Engineer: The target is a DUF3224 domain-containing protein from Pseudoteredinibacter isoporae: MALTINAQVQVQQWDEHEYMEGTNIHKQSQADIKQRYSGDLEGSSELRYLMSYPDETQAKFVGFEHVSGDWQGKPFGLVLEHHGEFKNGVASSQFEVLSASGAFAHHLGHGRFAAGKGGSFSFELELEER

The starting nanobody, numbered sequentially, is: QVQLVESGGGLAQAGGSLRLSCAASGRTVSTLNTAWFRQPPGKEREFVAAGIPSDGKTYYADSVKGRFTISRDNAKNTVYLQMNSLKPEDTAVYYCAATDFNLPRIDFLYDYWGQGTQVTVSS

Computed backbone of the complex, before any changes:
């Protein structure tokens, strides 16, 4: 019924650009990111975050991630909607599965990640059949 | 593979100036995105300034904009932070950091770090 998937994610590219200026608003930027998955998932992703910096110690972000790769030798695709933050030196997110294909085509799910270091972090996904 | 060594910290009076240096080895500063972070006493490390060689742009935290200037000297393989109009709240350990990633304001994405240099600003 429920399927738990654990992977390690490594940032491969991060390209962030500020896009909004104002005296009384948070710093805003967009980040275009490429990542590599290993572990239960073997693959890669491309994602775009909108970043908001409440102050210089933290960030809030939202965005979509397109993951593709192999699970147990079967190809899959996922689109994930992230809501996350950087705080206390830790990046974390909770995400929902917006769409799934291949091995996961009939699943719904959600998950989370929490940062390691050096652009590497753990990823946990829970899937349930629809 | 990249080493960063900060210098130039010390004691300053409010309204004064200091210049921090970050000497790099292993790679040239013309190919690295470099930043300064600082950690005030009892607080979390925060972004101060960054220099991005590929687009030639510099970026600053709001609290230092107009007072601090990041620059680099490719011949000396060194990045600088000129700190003017210093305030007591600028008191912190200042760290030089570098990454291949473009403009991360969060320390999590920096691969290379110096040991830090103390800056103390008295009132």
């Amino acid at each position: 019924m429920a399927l738990t998937i654990n992977a390690q994610v490594q940032v491969q590219q991060w390209d962030e650009h500020e896009y909004m200026e104002g005296t009384n608003i948070h710093k805003q930027s967009q980040a275009d990111i490429k990542q590599r998955y290993s572990g239960d998932l073997e693959g890669s992703s491309e994602l775009r975050y909108l970043m908001s910096y409440p102050d210089e110690t933290q960030a809030k972000f939202v965005g979509f991630e397109h993951v593709s790769g192999d699970w147990q030798g079967k190809p899959f695709g996922l689109v994930l909607e992230h809501h996350g933050e950087f705080k206390n030196g830790v990046a974390s997110s909770q995400f929902e599965v917006l769409s799934a294909s291949g091995a996961f085509a009939h699943h719904l799910g959600h998950g989370r990640f929490a940062a390691g270091k050096g652009g590497s972090f753990s990823f946990e996904l829970e899937l349930e059949e629809r | 593979q990249v080493q960063l060594v900060e210098s130039g910290g010390g004691l300053a009076q409010a309204g004064g100036s200091l210049r921090l240096s970050c000497a790099a080895s292993g790679r040239t500063v013309s190919t690295l995105n470099t930043a300064w972070f600082r950690q005030p006493p009892g607080k979390e490390r925060e972004f101060v300034a960054a220099g991005i060689p590929s687009d030639g742009k510099t970026y600053y935290a709001d609290s230092v904009k107009g007072r601090f200037t990041i620059s680099r000297d490719n011949a000396k393989n060194t990045v600088y932070l000129q700190m003017n109009s210093l305030k007591p709240e600028d008191t912190a350990v200042y760290y030089c950091a570098a990454t291949d990633f473009n403009l991360p304001r969060i320390d999590f994405l920096y691969d290379y770090w110096g040991q830090g240099t103390q800056v103390t600003v008295s009132s």

Where does it sit?

Analyst: Mostly across the target's strands. CDR3 lays Phe101 against target Val11, Gln13 and Trp14, pairs the backbone of residue 102 with target Trp14 and Glu16, and rests Ile106 and Phe108 on target Phe86. Binder Arg105 forms salt bridges with target Glu18 and Glu56, and the framework also meets that Glu56. These structures and all effects on binding are computed, so treat them as plausible estimates, not measurements.

Engineer: What does F101W+L103H do?

Analyst: It is expected to hurt. Binder Phe101 lies along target Val11, Gln13 and Trp14, and Leu103 against target Glu16. The variant has no reliable placement, so a bulkier ring or polar histidine fitting poorly is only an inference.

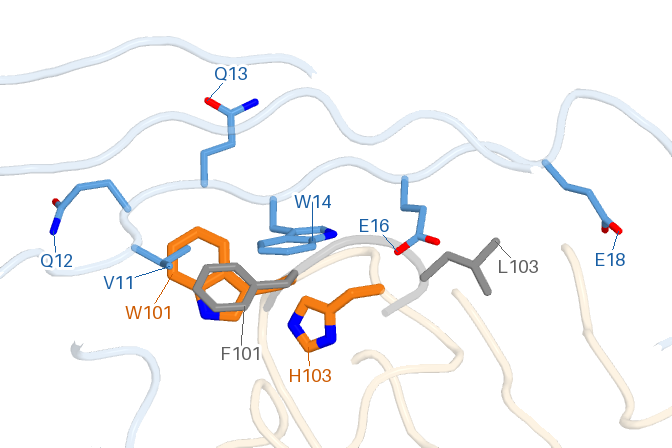
F101W+L103H near target Val11, Trp14 and Glu16, with old side chains gray, new ones orange and target residues blue. In every panel, a dashed line is a polar contact in that particular model; some don't hold up in repeat predictions, and the text doesn't count them.

Engineer: And D55T+D111E?

Analyst: This pair is expected to help and becomes the running best. Position 55 in CDR2 makes no lasting contact either way, and Glu111 loses the faint touch Asp111 has with target Gly118. The contacts don't explain the gain.

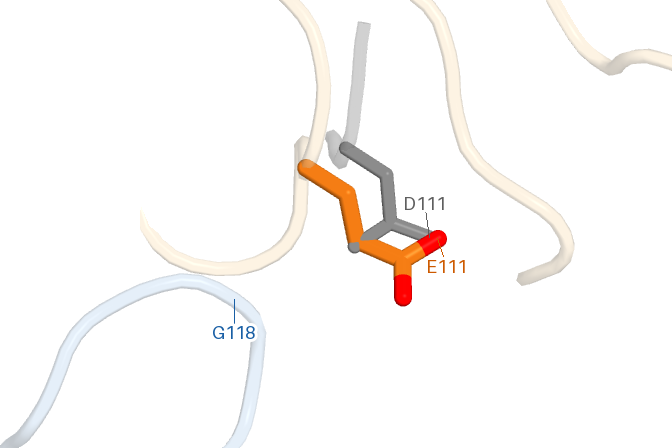
D111E beside target Gly118.

Engineer: How about N102D+F108W+Y110D?

Analyst: Those should hurt badly, and no dependable pose emerges. Binder Asn102 hydrogen-bonds to target Asp15, which aspartate might repel. Phe108 nestles among target Phe86, Ala91 and Ala115, perhaps too snugly for tryptophan, while Tyr110 only grazes target Gly118.

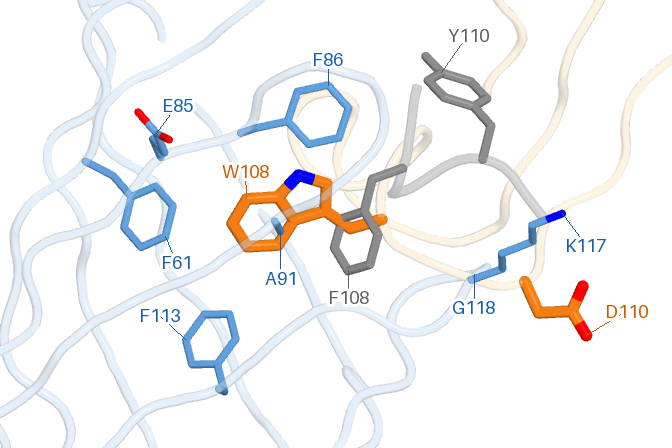
F108W+Y110D, laid onto the earlier pose, near target Phe86, Ala91 and Gly118.

Engineer: What about K57R+F101Y+N102P?

Analyst: Expect them to hurt a lot, with the placement uncertain. Binder Lys57 has no stable partner, and tyrosine preserves the ring at 101. Proline, however, lacks the amide hydrogen that residue 102 probably needs to pair with the target's strand.

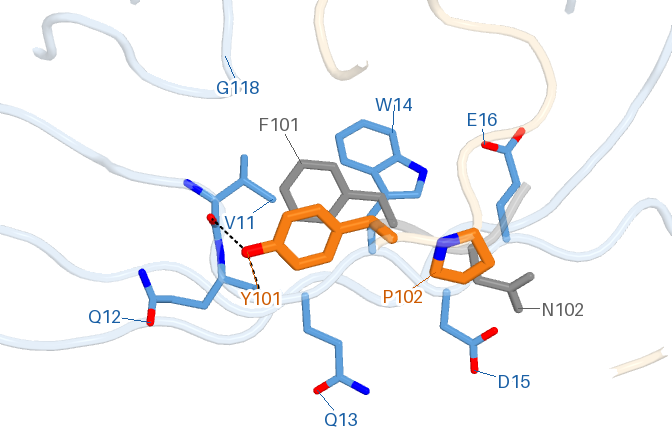
F101Y+N102P near target Val11, Trp14 and Glu16.

Engineer: What comes of N102L+D107P?

Analyst: The pair is expected to hurt. Binder Leu102 keeps the backbone pairing but loses the hydrogen bond to target Asp15. Pro107 settles against target Phe86, which Asp107 only brushes. Meanwhile, target Glu18 loses its contact with binder Leu103 and its salt bridge with Arg105, which may explain the cost.

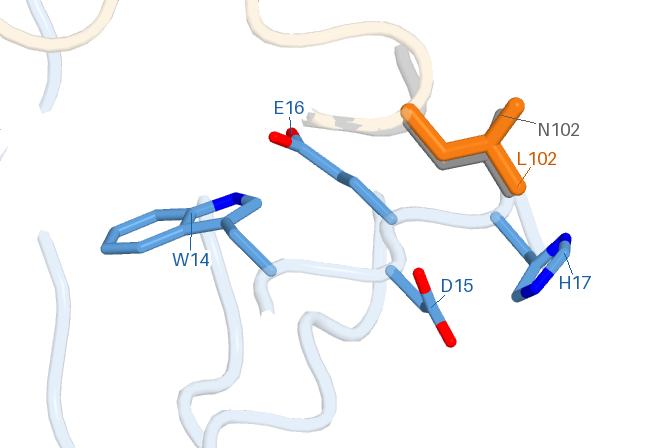
N102L beside target Trp14, Asp15 and Glu16.

Engineer: And K57R+R105N?

Analyst: They are predicted to hurt severely, leaving no trustworthy pose. Short, neutral asparagine cannot replace binder Arg105's salt bridges to target Glu18 and Glu56. That seems a likelier cause than the conservative change at 57.

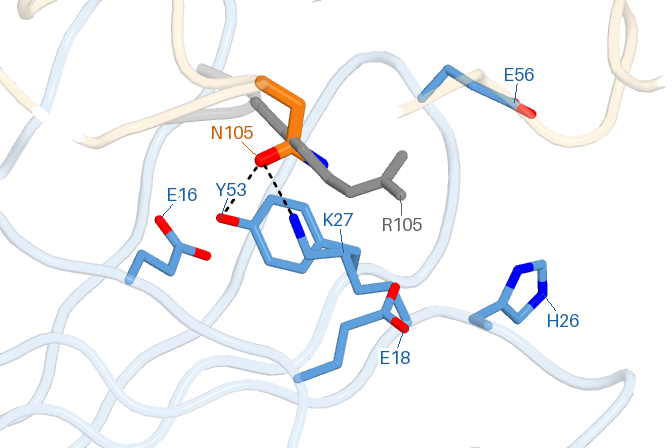
R105N near target Glu18, Tyr53 and Glu56.

Engineer: How does Y59R+R105N+D107E+F108L fare?

Analyst: It is expected to hurt. Binder Asn105 hydrogen-bonds to target Lys27 but gives up both salt bridges. Position 59 moves from target Glu18 to an unfavorable like-charge pairing with that lysine, whose bridge to binder Asp62 disappears. Glu107 reaches target Phe86, and Leu108 keeps target Phe86 and Ala91 but loses Ala115. Poorer charge matching may be responsible.

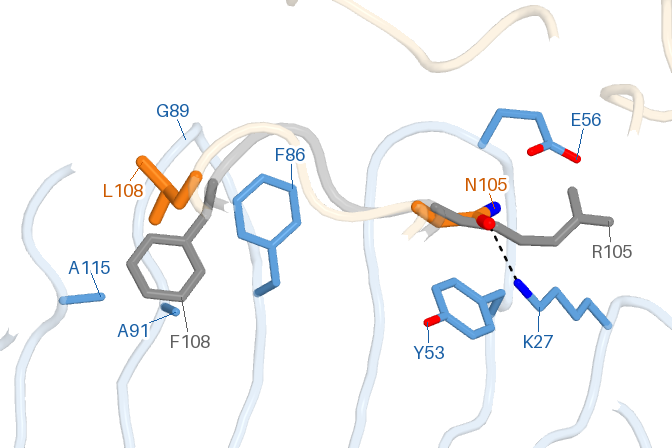
F108L+R105N near target Lys27, Glu56, Phe86 and Ala91.

Engineer: What of F101I+N102S+R105S+D107K?

Analyst: That set should hurt greatly. It removes the binder's ring beside target Trp14, shortens the partner of target Asp15, strips the charge facing target Glu18 and Glu56, and reverses the charge near target Phe86. Without a credible pose, the blame cannot be divided.

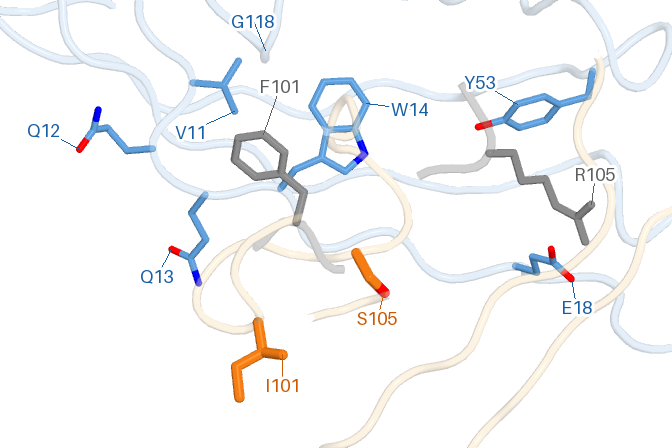
R105S+F101I, laid onto the earlier pose, near target Trp14, Glu18 and Tyr53.

Engineer: And Y59F+I106F+F108V?

Analyst: They are expected to hurt heavily, and the nanobody shifts. Binder Phe106 keeps target Tyr53 and Phe86 and adds Gly89, but Val108 leaves target Ala91 and Ala115, touching only Phe86 and Phe121. Binder Phe59 loses target Glu18, and framework contacts with target Glu56 and Thr57 go. Moving bulk from 108 to 106 may unseat the loop.

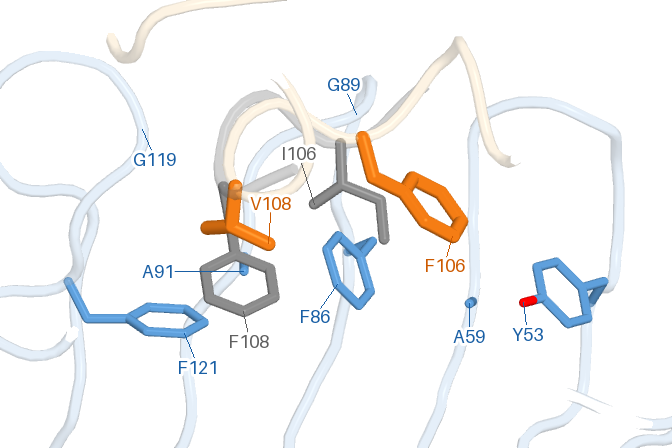
F108V+I106F near target Tyr53, Phe86 and Ala91, with the old binder laid onto the new pose.

Engineer: What follows from L103V+R105V+E111D?

Analyst: The prediction is that they hurt sharply, with no settled pose. Binder Asp111 merely restores the starting residue. Valines shorten both side chains facing target Glu18, and the one at 105 cannot form salt bridges, a plausible cause.

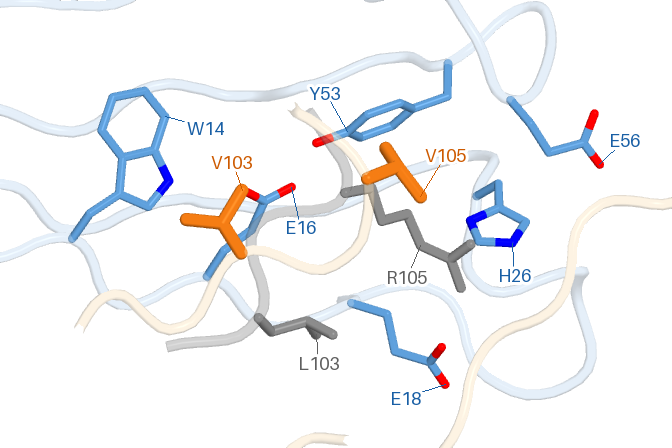
R105V+L103V near target Glu18, Tyr53 and Glu56.

Engineer: How about F101P+P104I+I106V+E111L?

Analyst: These should hurt considerably, and the docking is unresolved. The binder loses its ring beside target Trp14 and some bulk against target Tyr53 and Phe86. Positions 104 and 111 have little or no contact, though relocating a proline could reshape CDR3.

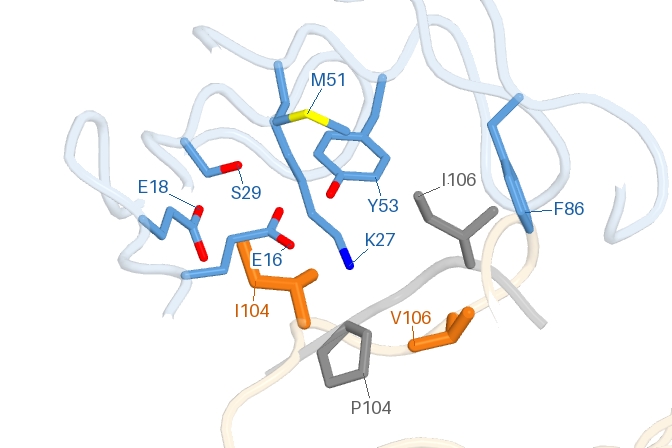
I106V+P104I near target Glu16, Tyr53 and Phe86.

Engineer: And F101G+N102D?

Analyst: Together they are expected to hurt badly. No reliable pose remains, but glycine has no side chain to cover target Val11 and Trp14, and aspartate would again put negative charge by target Asp15.

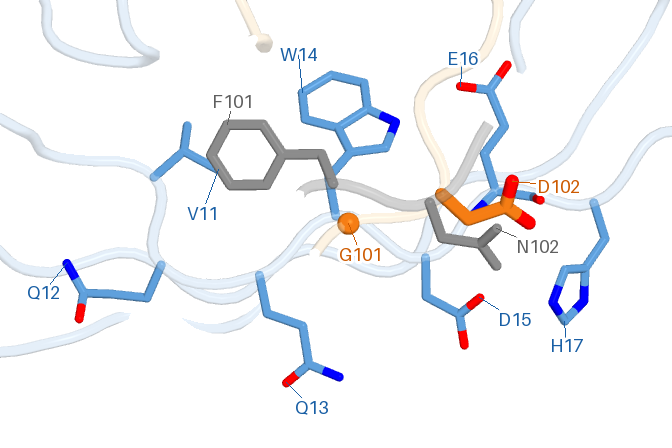
N102D+F101G near target Val11, Trp14 and Asp15.

Engineer: What does T99S+N102T+D107K do?

Analyst: It should hurt a great deal. Binder Thr99 has no regular partner, Asn102 faces target Asp15, and Asp107 just skims target Phe86. With the variant's position uncertain, these contacts offer no clear explanation.

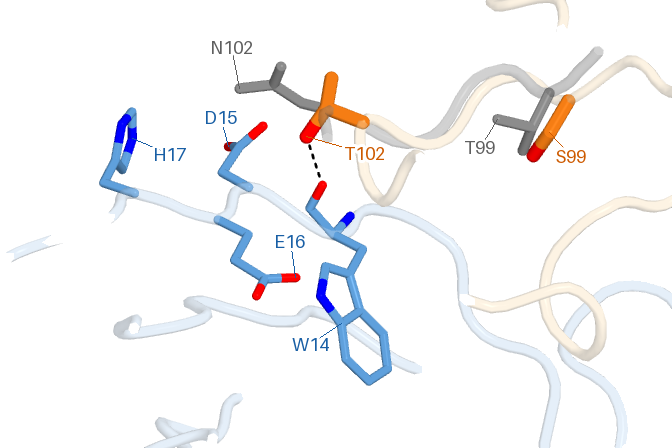
N102T+T99S near target Trp14, Asp15 and Glu16.

Engineer: And F101A+R105G+I106L?

Analyst: Expect that to hurt substantially, again without a firm pose. The binder sheds both its ring beside target Trp14 and its salt bridges to target Glu18 and Glu56. Those losses could mask whatever leucine does near target Tyr53 and Phe86.

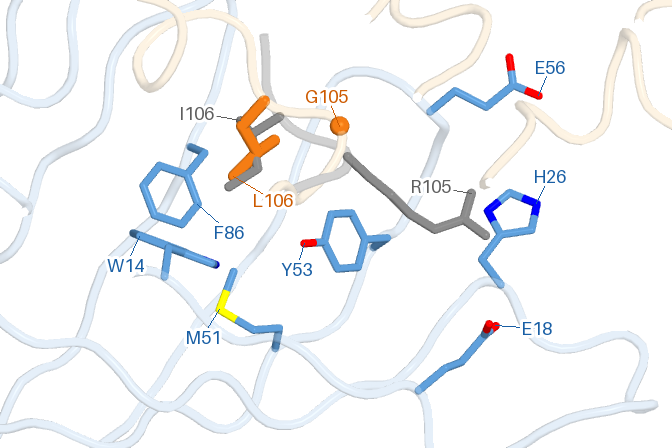
I106L+R105G near target Glu18, Tyr53, Glu56 and Phe86.

Engineer: What about N102L+L103A+D107P+E111L?

Analyst: This combination is expected to help and becomes the running best. Binder Leu102 keeps the backbone pairing, Ala103 trades target Glu18 for Trp14, Pro107 meets target Phe86, and Leu111 meets target Gly118. Binder Ile106 also gains target Trp14, and Leu109 gains target Val11. Since N102L+D107P alone is predicted to hurt, L103A, E111L or both make the difference. Perhaps the smaller alanine lets the loop settle closer.

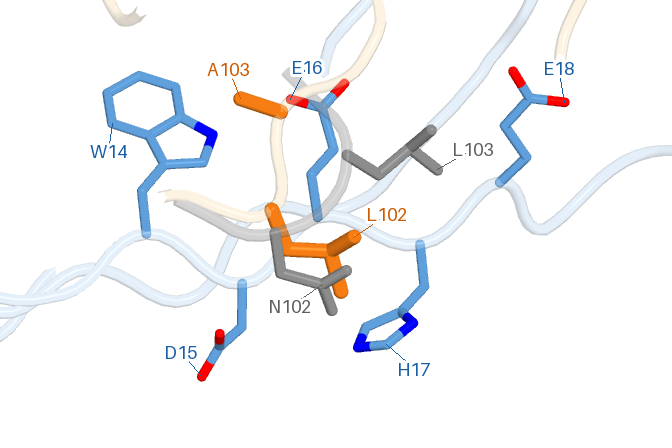
N102L+L103A near target Trp14, Asp15 and Glu18.

Engineer: How does P53A+L102K+I106L compare?

Analyst: It is expected to help, so it carries forward as the running best. Binder Leu106 adds target Met51 and Phe86 to Trp14 and Tyr53, apparently filling that hydrophobic patch better. Lys102 keeps the backbone bonds and lies against target Asp15, a suitable charge, though no salt bridge appears. Binder position 53 stays out of contact. The round isolates none of the three.

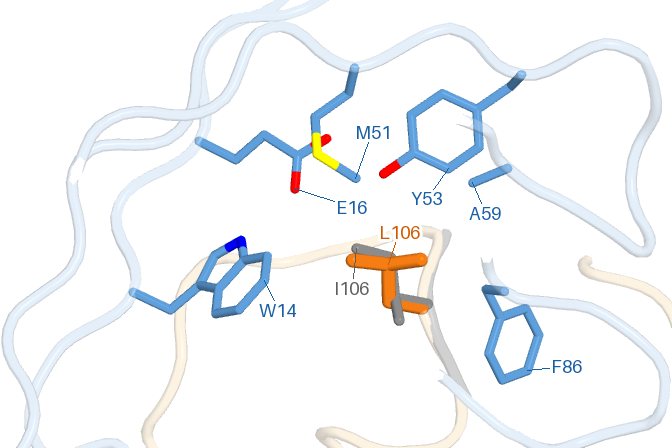
I106L among target Trp14, Met51, Tyr53 and Phe86.

Engineer: And Y59S+F101Y+R105I?

Analyst: Those are predicted to hurt severely. Binder Tyr101 adds hydrogen bonds to target Gln10 and the backbone of Val11, but Ser59 loses target Glu18. Ile105 still touches target Lys27 and Tyr53 yet forms no salt bridges, and binder Asp62 loses its bridge to that lysine. The new hydrogen bonds apparently cannot compensate.

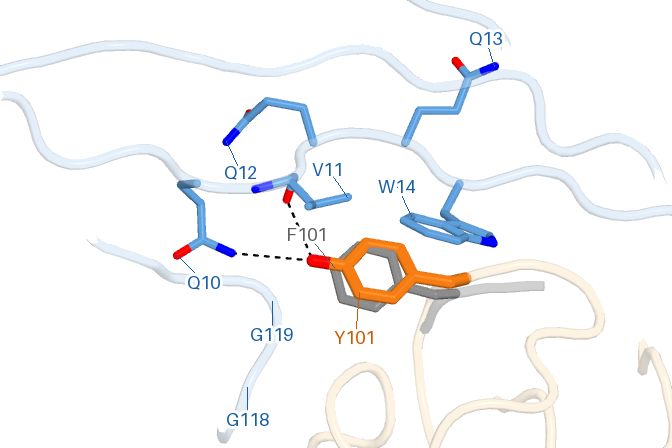
F101Y near target Gln10, Val11 and Trp14.

Engineer: What does K102L+L111K do?

Analyst: It is expected to make little difference, so the running best stands. Binder Leu102 makes the same backbone bonds and contact with target Asp15 as lysine, while Lys111 only grazes target Gly118, which leucine rests against. Unless the effects cancel, neither side chain seems decisive.

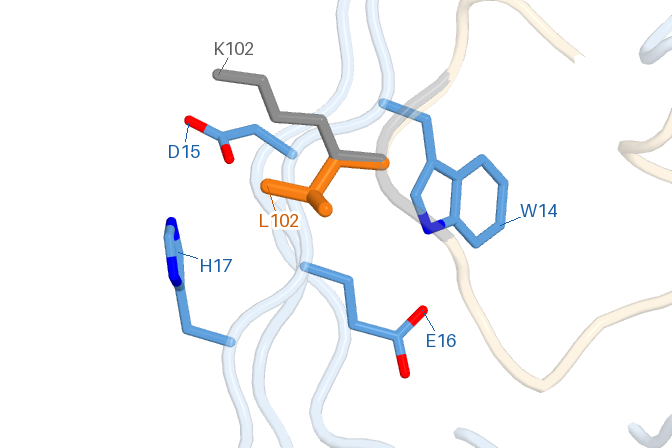
K102L beside target Trp14, Asp15 and Glu16.

Engineer: Which design comes out best overall?

Analyst: The one carrying P53A+D55T+N102K+L103A+I106L+D107P+D111L, which has a confidently modelled interface and is expected to bind far better than the start: QVQLVESGGGLAQAGGSLRLSCAASGRTVSTLNTAWFRQPPGKEREFVAAGIASTGKTYYADSVKGRFTISRDNAKNTVYLQMNSLKPEDTAVYYCAATDFKAPRLPFLYLYWGQGTQVTVSS

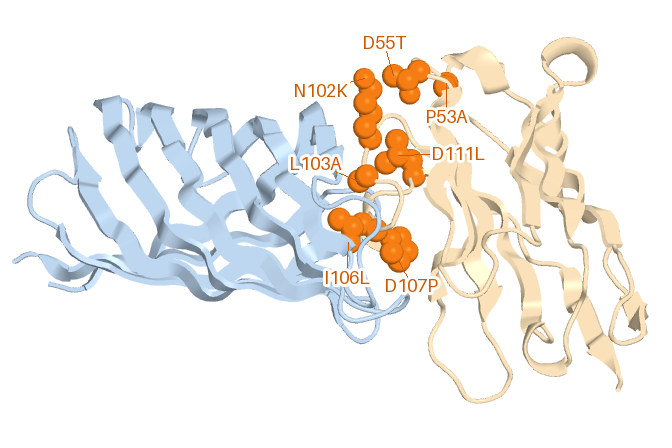
The final complex, with the target pale blue, the binder pale orange and side chains that differ from the start as orange spheres.

Engineer: So what does this target want from a binder?

Analyst: The predictions favor keeping three CDR3 side chains: Phe101 along target Val11 to Trp14, Arg105 between target Glu18 and Glu56, and Phe108 against target Phe86, Ala91 and Ala115. Every variant replacing one is expected to hurt, though always alongside other changes. Binder residue 102 should pair its backbone with target Trp14 and Glu16, which asparagine, leucine and lysine all allow.

Around these, the favored combination is small Ala103 by target Trp14, Leu106 in the target's Trp14, Met51, Tyr53 and Phe86 patch, and Pro107 against that Phe86. It also retains binder Tyr59 by target Glu18, Asp62 opposite target Lys27, and the framework's hold on target Glu56. The predictions suggest avoiding a neutral residue at 105, aspartate or proline at 102, and loss of the ring at 101 or 108.